Scientist: The starting design is an antibody Fv against UPF0342 protein BT9727_0768 from Bacillus thuringiensis subsp. konkukian.

The target is: MTKNIHDVAYELQKAIAENDDFKTLKESYAAVQADAASKNLFDEFRTMQLSLQQKMMQGQEITEEDNQQAQEVVVRIQQDAKITKLMETEQRLNVVIGDVNKIIMKPLEELYSAQQQA

The Fv is: VH: EVQLVQSGAEVKKPGESLKISCKGSGYTYVLYTLGWVRQMPGKGLEWMGDIVLQFGLATYSEKFKVQVTISADKSISTAYLQWSSLKASDTAMYYCARIFDLGFGSTLYFIDYWGQGTLVTVSS VL: DIVMTQTPLSLSVTPGQPASISCRSSQSLVDSDGNNDLHWYLQKPGQSPQLLIYKASIRFSGVPDRFSGSGSGTDFTLKISRVEAEDVGVYYCSQTLYHPFTFGQGTKVEIK

This is the structural model for those sequences.
Amino acid sequence: MTKNIHDVAYELQKAIAENDDFKTLKESYAAVQADAASKNLFDEFRTMQLSLQQKMMQGQEITEEDNQQAQEVVVRIQQDAKITKLMETEQRLNVVIGDVNKIIMKPLEELYSAQQQA
Amino acid sequence: EVQLVQSGAEVKKPGESLKISCKGSGYTYVLYTLGWVRQMPGKGLEWMGDIVLQFGLATYSEKFKVQVTISADKSISTAYLQWSSLKASDTAMYYCARIFDLGFGSTLYFIDYWGQGTLVTVSS
Amino acid sequence: DIVMTQTPLSLSVTPGQPASISCRSSQSLVDSDGNNDLHWYLQKPGQSPQLLIYKASIRFSGVPDRFSGSGSGTDFTLKISRVEAEDVGVYYCSQTLYHPFTFGQGTKVEIK
Repeated sequence: MTKNIHDVAYELQKAIAENDDFKTLKESYAAVQADAASKNLFDEFRTMQLSLQQKMMQGQEITEEDNQQAQEVVVRIQQDAKITKLMETEQRLNVVIGDVNKIIMKPLEELYSAQQQA
Repeated sequence: EVQLVQSGAEVKKPGESLKISCKGSGYTYVLYTLGWVRQMPGKGLEWMGDIVLQFGLATYSEKFKVQVTISADKSISTAYLQWSSLKASDTAMYYCARIFDLGFGSTLYFIDYWGQGTLVTVSS
Repeated sequence: DIVMTQTPLSLSVTPGQPASISCRSSQSLVDSDGNNDLHWYLQKPGQSPQLLIYKASIRFSGVPDRFSGSGSGTDFTLKISRVEAEDVGVYYCSQTLYHPFTFGQGTKVEIK
């Protein structure tokens, strides 16, 4: 009986949703959203992030004024325990997702690495 | 202006330990992420790993993860690359690299600045 | 790990003539925003690498407009419209879609 690749992928999705780092991410996000000061600061950061990203995608220079304004937000972000917990948890989850991706892509990596070496 | 200043060249013998450093300045972004890239003599570039200084959270290339330790001291904006026991095959140029990193779902993620390099020579 | 393959590995160019370098990845480099996480670096003799092009086609600040990047998915090209003496060195493509970051083998560009 041939395994259905999509059924297996949904089992993986379920395992990710049950992962402890994912559960912590959801809790951390809710904690930020529930605190008005943290929520407003996080929204300010998101606005800054999108502005800088847009400038870079348009090939524009990040000015000294941009850097100074970003630094002010970053200092406050680093002092907010709820937001820093959220940030750290996202980074930990990114490692987990990265490991999963390596496993999934291994057959293709091995095929193409053999061709490059040949 | 972004600057990455690495510690000076090292001449070592096999079996000795070593810790080299990279201090960054001019940073303003949410995440302060520094990476290490190896270039063996006459060879290309190899990503070794990176660290988010704020969290001390390091990610390694599988090739290097048992050979080196990447660490940071965020209070002085410094990342470290460390060997517990050097081998002659560790002879290489080691570059520090800054990763442009805005965090939280940003897809804008790349090396924008490089340090001057630290030459490590390991020989009997 | 994503394998990055550059061609050619060496290129001799007459000053003022165009040059073209190809980079192929073992997997698509299209991110969730529809952009390509492919970047180009130049390592001049005796120097550290420097960023030329990010996101396949965007020139970094201070990079001359004779450098251009194009391509999508798995196939990318760096073009130099008119090679100058200062453009000699080794060119690397790199991907940042998945950890670990990986580089192509490098393309050495020389003046003949």

How does it sit?

Colleague: The structures and binding effects are all model predictions, so experiments might show something different. Numbering runs sequentially along each chain; HC and LC mark the binder's heavy and light chains, and unmarked residues are the target's.

The site is mostly helical. In the third heavy-chain loop, HC Phe104 nestles among Phe42, Phe45, Leu86, Met87 and Glu90, HC Leu102 lies against Gln49, Leu52 and Gln53, and HC Leu108 covers Gln53 and Met56. The light chain meets Met56, Met57 and the stretch from Asn101 to Gln116. Each mutant is built on the incumbent, the best design so far, and compared with it.

Scientist: Suppose someone changes HC tyrosine 29 to asparagine and HC glycine 103 to leucine. Is that an upgrade for binding?

Colleague: No, the prediction is more of a wash. HC Asn29 gives up faint contacts, while HC Leu103 trades a backbone hydrogen bond to Gln49 for packing against Phe45 and Val74. The pose shifts, and gains may offset losses. Neither edit is kept.

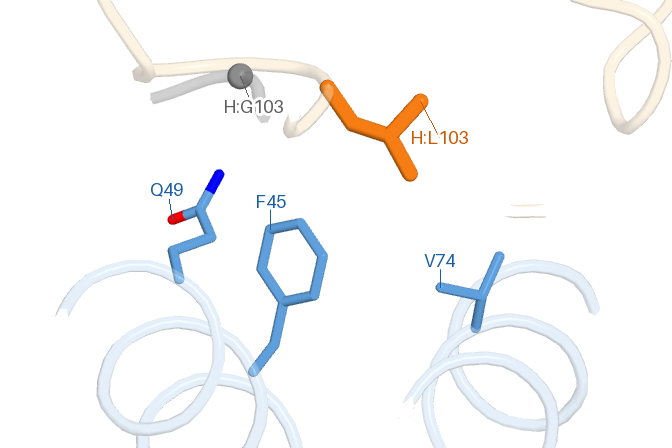
HC glycine 103 to leucine, with the old residue gray, the new one orange, and target Phe45, Gln49 and Val74 blue. Throughout, dashed lines are the polar contacts of just the one model drawn; a bond that most other predictions lack is treated as absent in the text.

Scientist: Is HC leucine 31 to tyrosine neutral as far as binding goes?

Colleague: Yes, it's predicted to be neutral. The tyrosine keeps the Met87 contact, reaches Gln91, and hydrogen-bonds to Glu90 and the Met87 backbone. Losses elsewhere, including HC Leu102 against Leu52, may cancel that. The starting design stays.

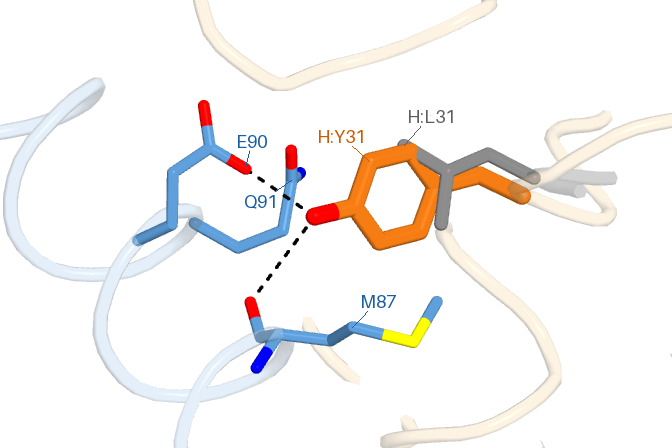
HC leucine 31 to tyrosine, with target Met87, Glu90 and Gln91.

Scientist: How would HC tyrosine 29 to valine change the interaction?

Colleague: It's expected to weaken it. The tyrosine only grazes Ile62, Asn67 and Val74, and the valine's backbone bonds to Asn67 and Gln71. However, HC Val30 leaves Phe45, and HC Phe55 leaves Met87 and Glu88. The neutral first mutant shares those losses, so they don't fully explain this result.

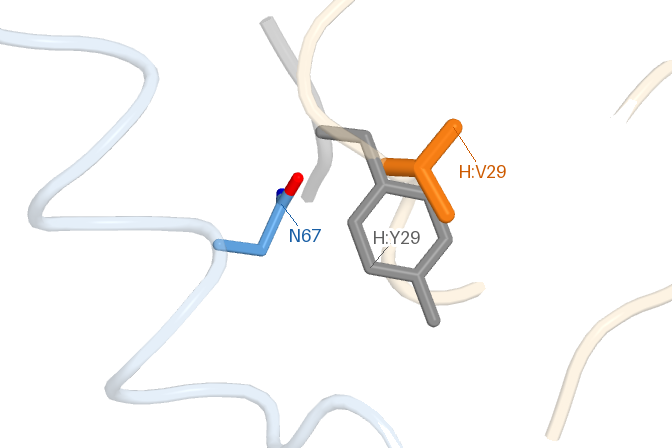
HC tyrosine 29 to valine near target Asn67, with the old binder laid onto the new pose.

Scientist: What's the verdict on HC glutamine 54 to asparagine with LC isoleucine 58 to asparagine?

Colleague: Neutral, with computed binding about unchanged, so neither is kept. HC Asn54 skims Gln78 much as the glutamine does. LC Asn58 loses the isoleucine's packing against Met57, while HC Tyr27 and HC Thr28 pick up Gln71, perhaps compensating.

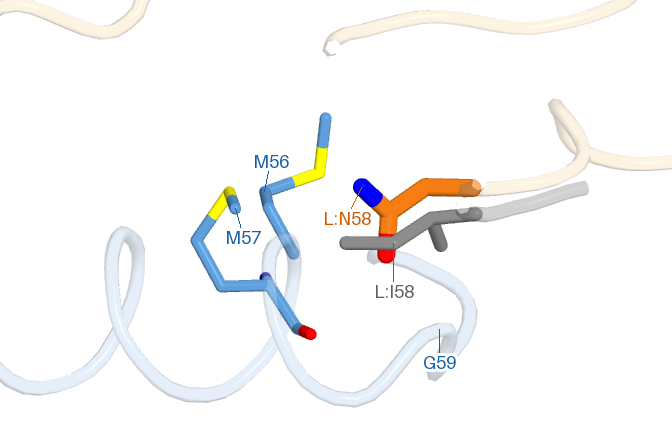
LC isoleucine 58 to asparagine, with target Met56, Met57 and Gly59.

Scientist: Could HC threonine 33 to valine cost the binder some of its grip?

Colleague: No, the predicted grip tightens, and this becomes the incumbent. Neither residue steadily touches the target, but nearby HC Tyr29 gains a hydrogen bond to Asn67. Replacing a hydroxyl with a methyl may help indirectly by settling the loop.

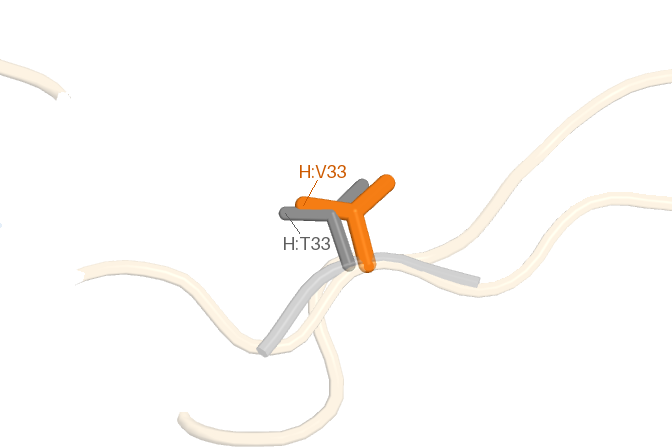
HC threonine 33 to valine, with no target residue close enough to draw.

Scientist: Is the interaction likely to be reinforced by LC isoleucine 58 to asparagine alone?

Colleague: No, in the model it's probably undermined. Packing against Met57 gives way to glancing contact with Met56, Met57 and Gly59. An amide plausibly suits methionine less than isoleucine does, although the earlier pair containing this edit comes out even.

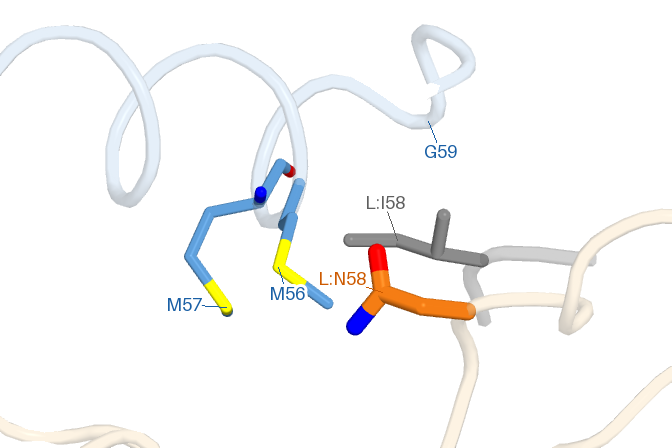
LC isoleucine 58 to asparagine, beside target Met56, Met57 and Gly59.

Scientist: Suppose someone changes HC leucine 108 to asparagine. Is that an upgrade?

Colleague: No, a predicted downgrade. The leucine rests against Gln53 and Met56, whereas the asparagine finds no lasting partner. That suggests this spot needs a nonpolar surface to cover the methionine.

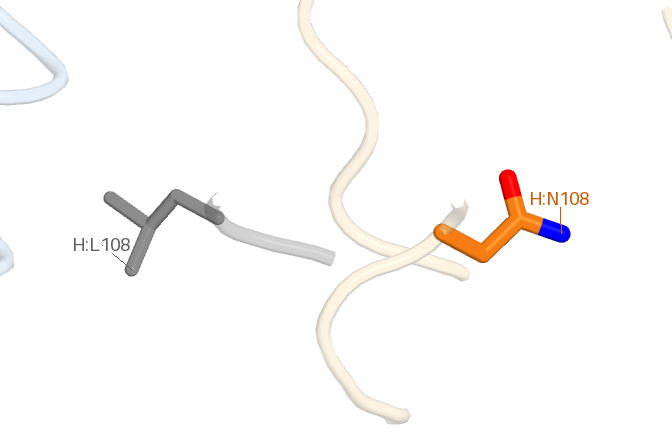
HC leucine 108 to asparagine, with the old binder laid onto the new pose and no target residue close enough to draw.

Scientist: Is HC valine 52 to serine with HC glutamine 54 to tyrosine a neutral change?

Colleague: No, it's modelled as detrimental. HC Tyr54 turns a faint Gln78 contact into packing and hydrogen bonding and reaches Val74, while HC Ser52 loses a light touch on Gln91. The pose shifts, and HC Tyr27 leaves Glu64 and Asn67. The rearrangement may cost more than the local gain, but neither edit can be singled out.

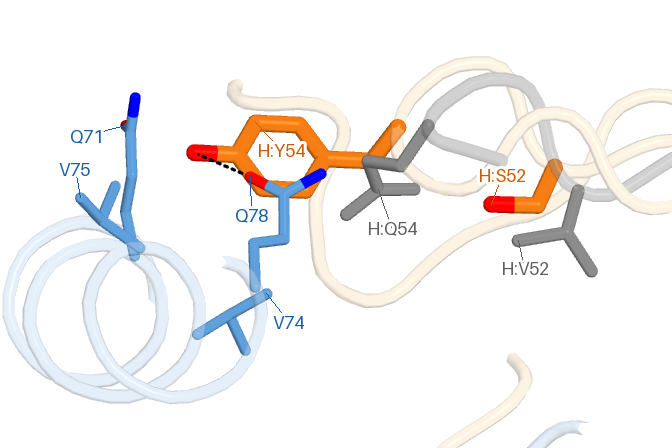
HC glutamine 54 to tyrosine and HC valine 52 to serine, with target Gln71, Val74, Val75 and Gln78 and the old binder laid onto the new pose.

Scientist: How would HC leucine 31 to tyrosine with HC phenylalanine 100 to isoleucine change the interaction?

Colleague: It's predicted to strengthen it, and both edits join the incumbent. Where HC Leu31 now meets only Gln91, the tyrosine also lies against Met87 and hydrogen-bonds to its backbone and to Glu90. A ring with a polar tip seems suited to that mixed surface. HC Ile100 retains the phenylalanine's Met56 contact. Since the tyrosine alone is neutral in the starting design, the credit stays with the pair.

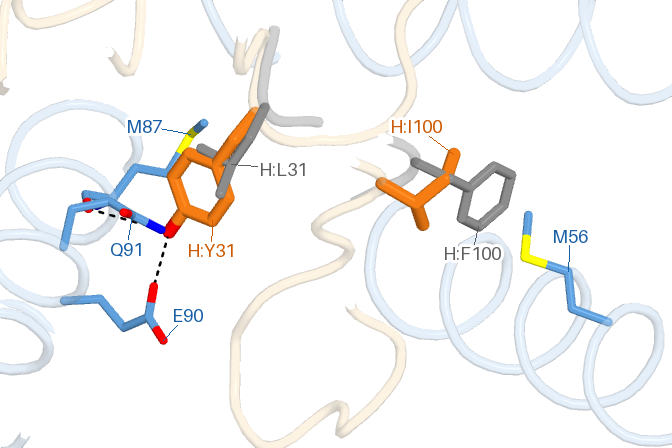
HC leucine 31 to tyrosine and HC phenylalanine 100 to isoleucine, with target Met56, Met87, Glu90 and Gln91.

Scientist: What's the verdict on HC tyrosine 31 to glycine with LC lysine 55 to valine?

Colleague: Unfavourable, with far weaker predicted binding. Glycine forfeits the tyrosine's hold on Met87, Glu90 and Gln91 and may loosen the loop. LC Val55 touches Met57 as the lysine does. The contacts point toward the glycine, though its effect isn't isolated.

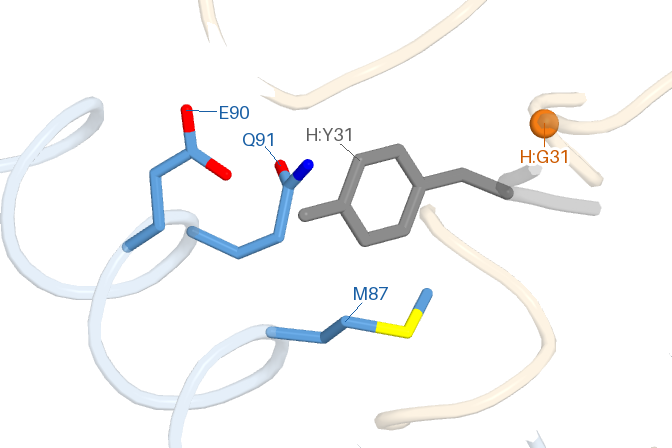
HC tyrosine 31 to glycine, with target Met87, Glu90 and Gln91.

Scientist: Could HC glutamine 54 to arginine with LC proline 100 to aspartate cost some grip?

Colleague: No, the modelled grip stays about as before, and the incumbent stands. HC Arg54 goes beyond the glutamine's light touch to lie against Gln78 and bond to its backbone. LC Asp100 forms a salt bridge with Lys102, where proline has no steady contact. The cost of stripping water from these charges may absorb the gain.

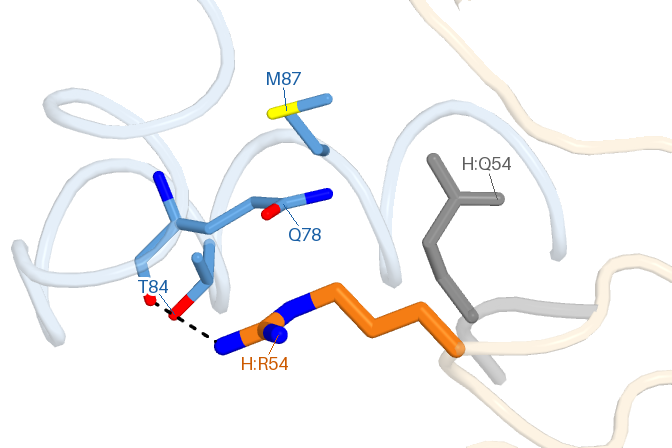
HC glutamine 54 to arginine, with target Gln78, Thr84 and Met87.

Scientist: Is the interaction likely to be reinforced by HC tyrosine 29 to phenylalanine with LC asparagine 35 to serine?

Colleague: No, it's predicted to be undermined. By now HC Tyr29 lies among Leu52, Met56, Ile62, Asn67 and Ala70 and hydrogen-bonds to Asn67. Phenylalanine keeps only Met56 and Ile62, and HC Tyr31 loses its hydrogen bonds too. LC position 35 grazes Met57 either way, so the missing hydroxyl is the likelier cause.

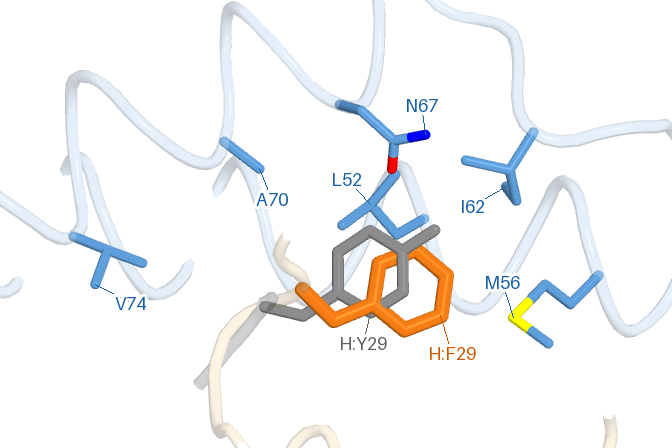
HC tyrosine 29 to phenylalanine, with target Leu52, Met56, Ile62, Asn67, Ala70 and Val74.

Scientist: Suppose someone changes HC tyrosine 27 to histidine and HC leucine 102 to valine. Is that an upgrade?

Colleague: No, a computed downgrade. HC His27 stays against Asn67 and adds a hydrogen bond. HC Val102 still touches Gln49 but loses the backbone bond to it and the contact with Gln53. Valine may be too short, though either edit could contribute.

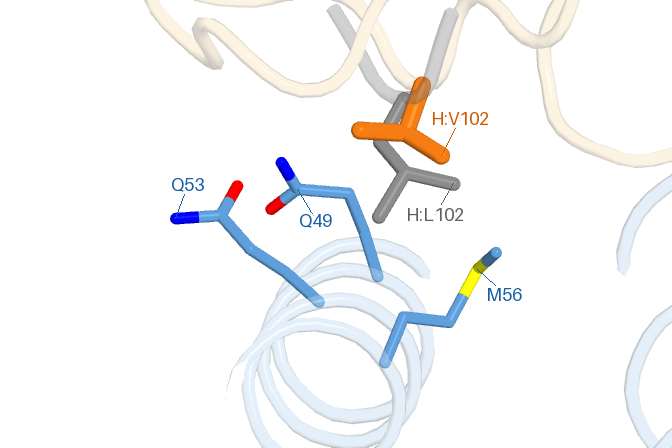
HC leucine 102 to valine, with target Gln49, Gln53 and Met56.

Scientist: Is HC leucine 102 to glutamine neutral?

Colleague: No, it's expected to be detrimental. Glutamine keeps the backbone bond to Gln49 and adds a bond to that residue's backbone, but loses the leucine's packing against Gln49 and Gln53. Nonpolar bulk seems worth more here than extra hydrogen bonding, even beside polar residues.

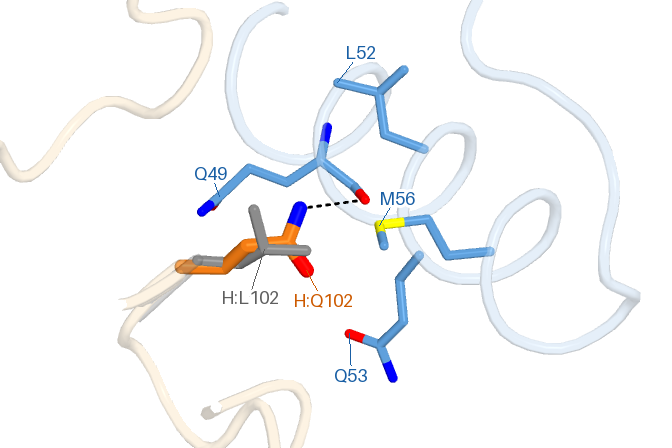
HC leucine 102 to glutamine, with target Gln49, Leu52, Gln53 and Met56.

Scientist: How would HC tyrosine 31 to leucine with HC phenylalanine 104 to tryptophan change the interaction?

Colleague: In the prediction, it weakens it. The larger HC Trp104 reaches the target's Leu25, Tyr29 and Arg46 but gives up Met87. HC Leu31 touches Met87 without the tyrosine's hydrogen bonds or Gln91 contact. With both changed together, the tryptophan's own effect is unclear.

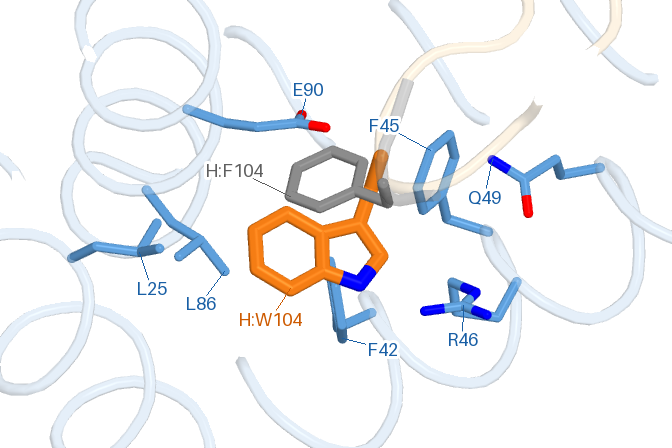
HC phenylalanine 104 to tryptophan, with target Leu25, Phe42, Phe45, Arg46, Gln49, Leu86 and Glu90.

Scientist: What's the verdict on LC serine 61 to histidine?

Colleague: Mildly unfavourable, with slightly weaker computed binding. Histidine settles against target Glu61, which serine only brushes. Elsewhere, HC Thr28 and HC Tyr29 lose their hydrogen bonds to Gln71 and Asn67, which may outweigh that gain.

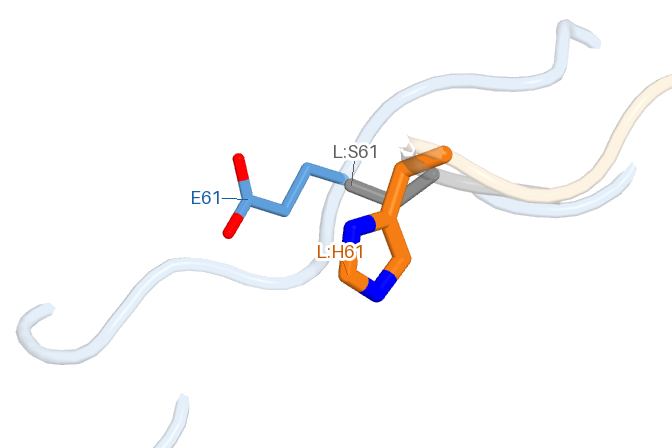
LC serine 61 to histidine, with target Glu61.

Scientist: Could HC aspartate 112 to glutamine with LC proline 100 to aspartate cost some grip?

Colleague: No, the predicted grip tightens slightly, making this the incumbent. Neither original residue has a steady target contact. HC Gln112 sheds a negative charge and grazes Met56, while LC Asp100 again pairs with Lys102. That salt bridge also appears in a neutral mutant, so it can't take sole credit.

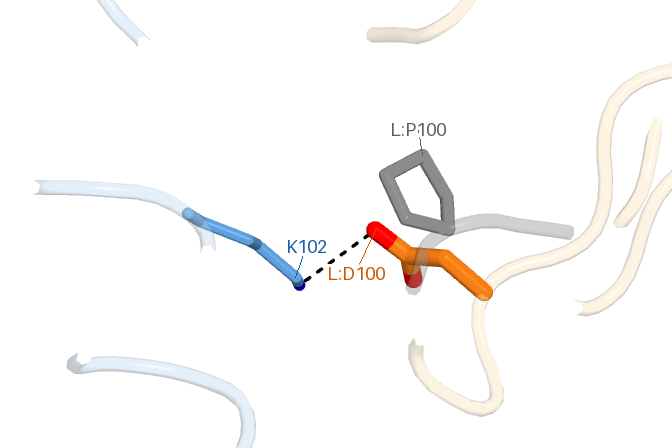
LC proline 100 to aspartate, with target Lys102.

Scientist: Is the interaction likely to be reinforced by HC valine 30 to phenylalanine with LC histidine 99 to tyrosine?

Colleague: No, the model leaves it about as is, and neither is kept. HC Phe30 extends from Phe45 to Met48, Gln49, Leu52 and Val74, and LC Tyr99 finds Asn94 where histidine has no steady partner. But HC Leu102 loses Leu52 and its bond to Gln49, so the new ring may simply compete for the same surface.

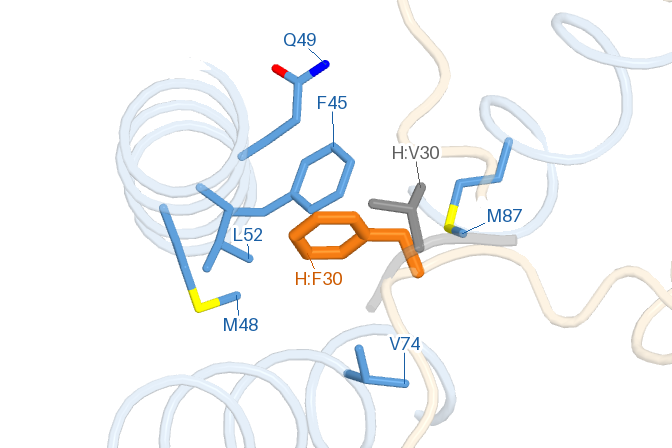
HC valine 30 to phenylalanine, with target Phe45, Met48, Gln49, Leu52, Val74 and Met87.

Scientist: Suppose someone changes HC phenylalanine 55 to tyrosine and HC phenylalanine 104 to histidine. Is that an upgrade?

Colleague: No, a modelled downgrade. HC His104 gains hydrogen bonds to Arg46, Gln49 and Glu90 but lets go of Phe45, Leu86 and Met87. HC Tyr55 keeps Met87 and Glu88 while losing Thr84. A smaller, polar ring plausibly suits the greasy pocket poorly, although the edits aren't separated.

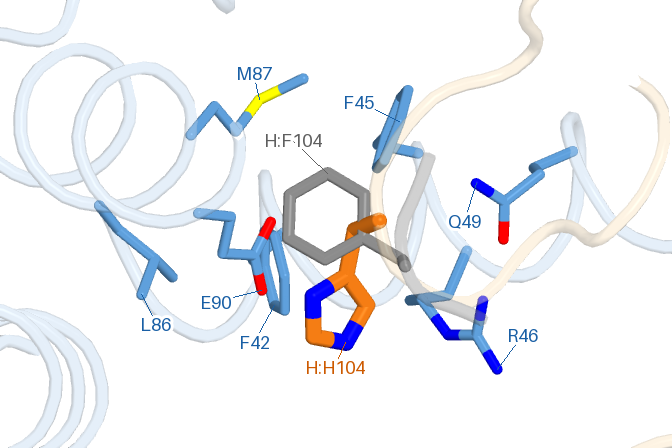
HC phenylalanine 104 to histidine, with target Phe42, Phe45, Arg46, Gln49, Leu86, Met87 and Glu90.

Scientist: Which design is best overall?

Colleague: The one carrying HC leucine 31 to tyrosine, HC threonine 33 to valine, HC phenylalanine 100 to isoleucine, HC aspartate 112 to glutamine and LC proline 100 to aspartate. It's predicted to bind far better than the start, with a confidently modelled interface.

Its sequence is: VH: EVQLVQSGAEVKKPGESLKISCKGSGYTYVYYVLGWVRQMPGKGLEWMGDIVLQFGLATYSEKFKVQVTISADKSISTAYLQWSSLKASDTAMYYCARIIDLGFGSTLYFIQYWGQGTLVTVSS VL: DIVMTQTPLSLSVTPGQPASISCRSSQSLVDSDGNNDLHWYLQKPGQSPQLLIYKASIRFSGVPDRFSGSGSGTDFTLKISRVEAEDVGVYYCSQTLYHDFTFGQGTKVEIK

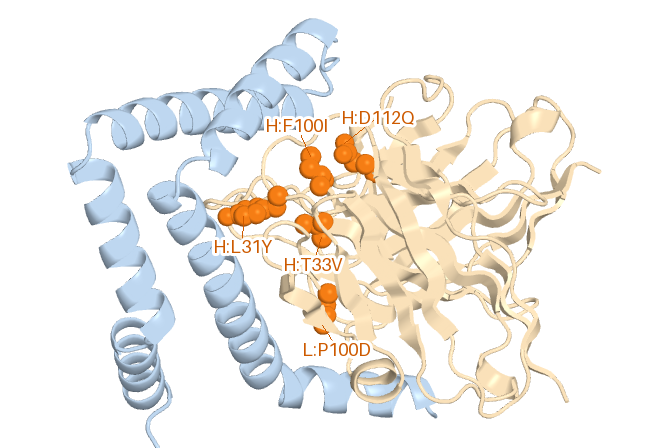
The final complex, with the target pale blue, the binder pale orange and side chains that differ from the start as orange spheres.

Scientist: So what does this target want from a binder?

Colleague: The predictions favour a nonpolar core: HC Phe104 in the pocket of Phe42, Phe45, Leu86 and Met87, with HC Leu102 and HC Leu108 along the helix from Gln49 to Met57. HC Ile100 and LC Ile58 help cover Met56 and Met57.

Around that core, they favour tyrosines that both pack and hydrogen-bond, HC Tyr29 at Asn67 and HC Tyr31 at Met87 and Glu90, with HC Val33 apparently helping indirectly. LC Asp100 opposite Lys102 brings a slight predicted gain when paired with HC Gln112.

They disfavour polar replacements for the core leucines, and mutants that shorten HC Leu102, replace HC Phe104 or strip those tyrosines once engaged also fare worse, though each carries another edit. Extra contacts alone are a poor guide, since they often come with losses elsewhere in the interface.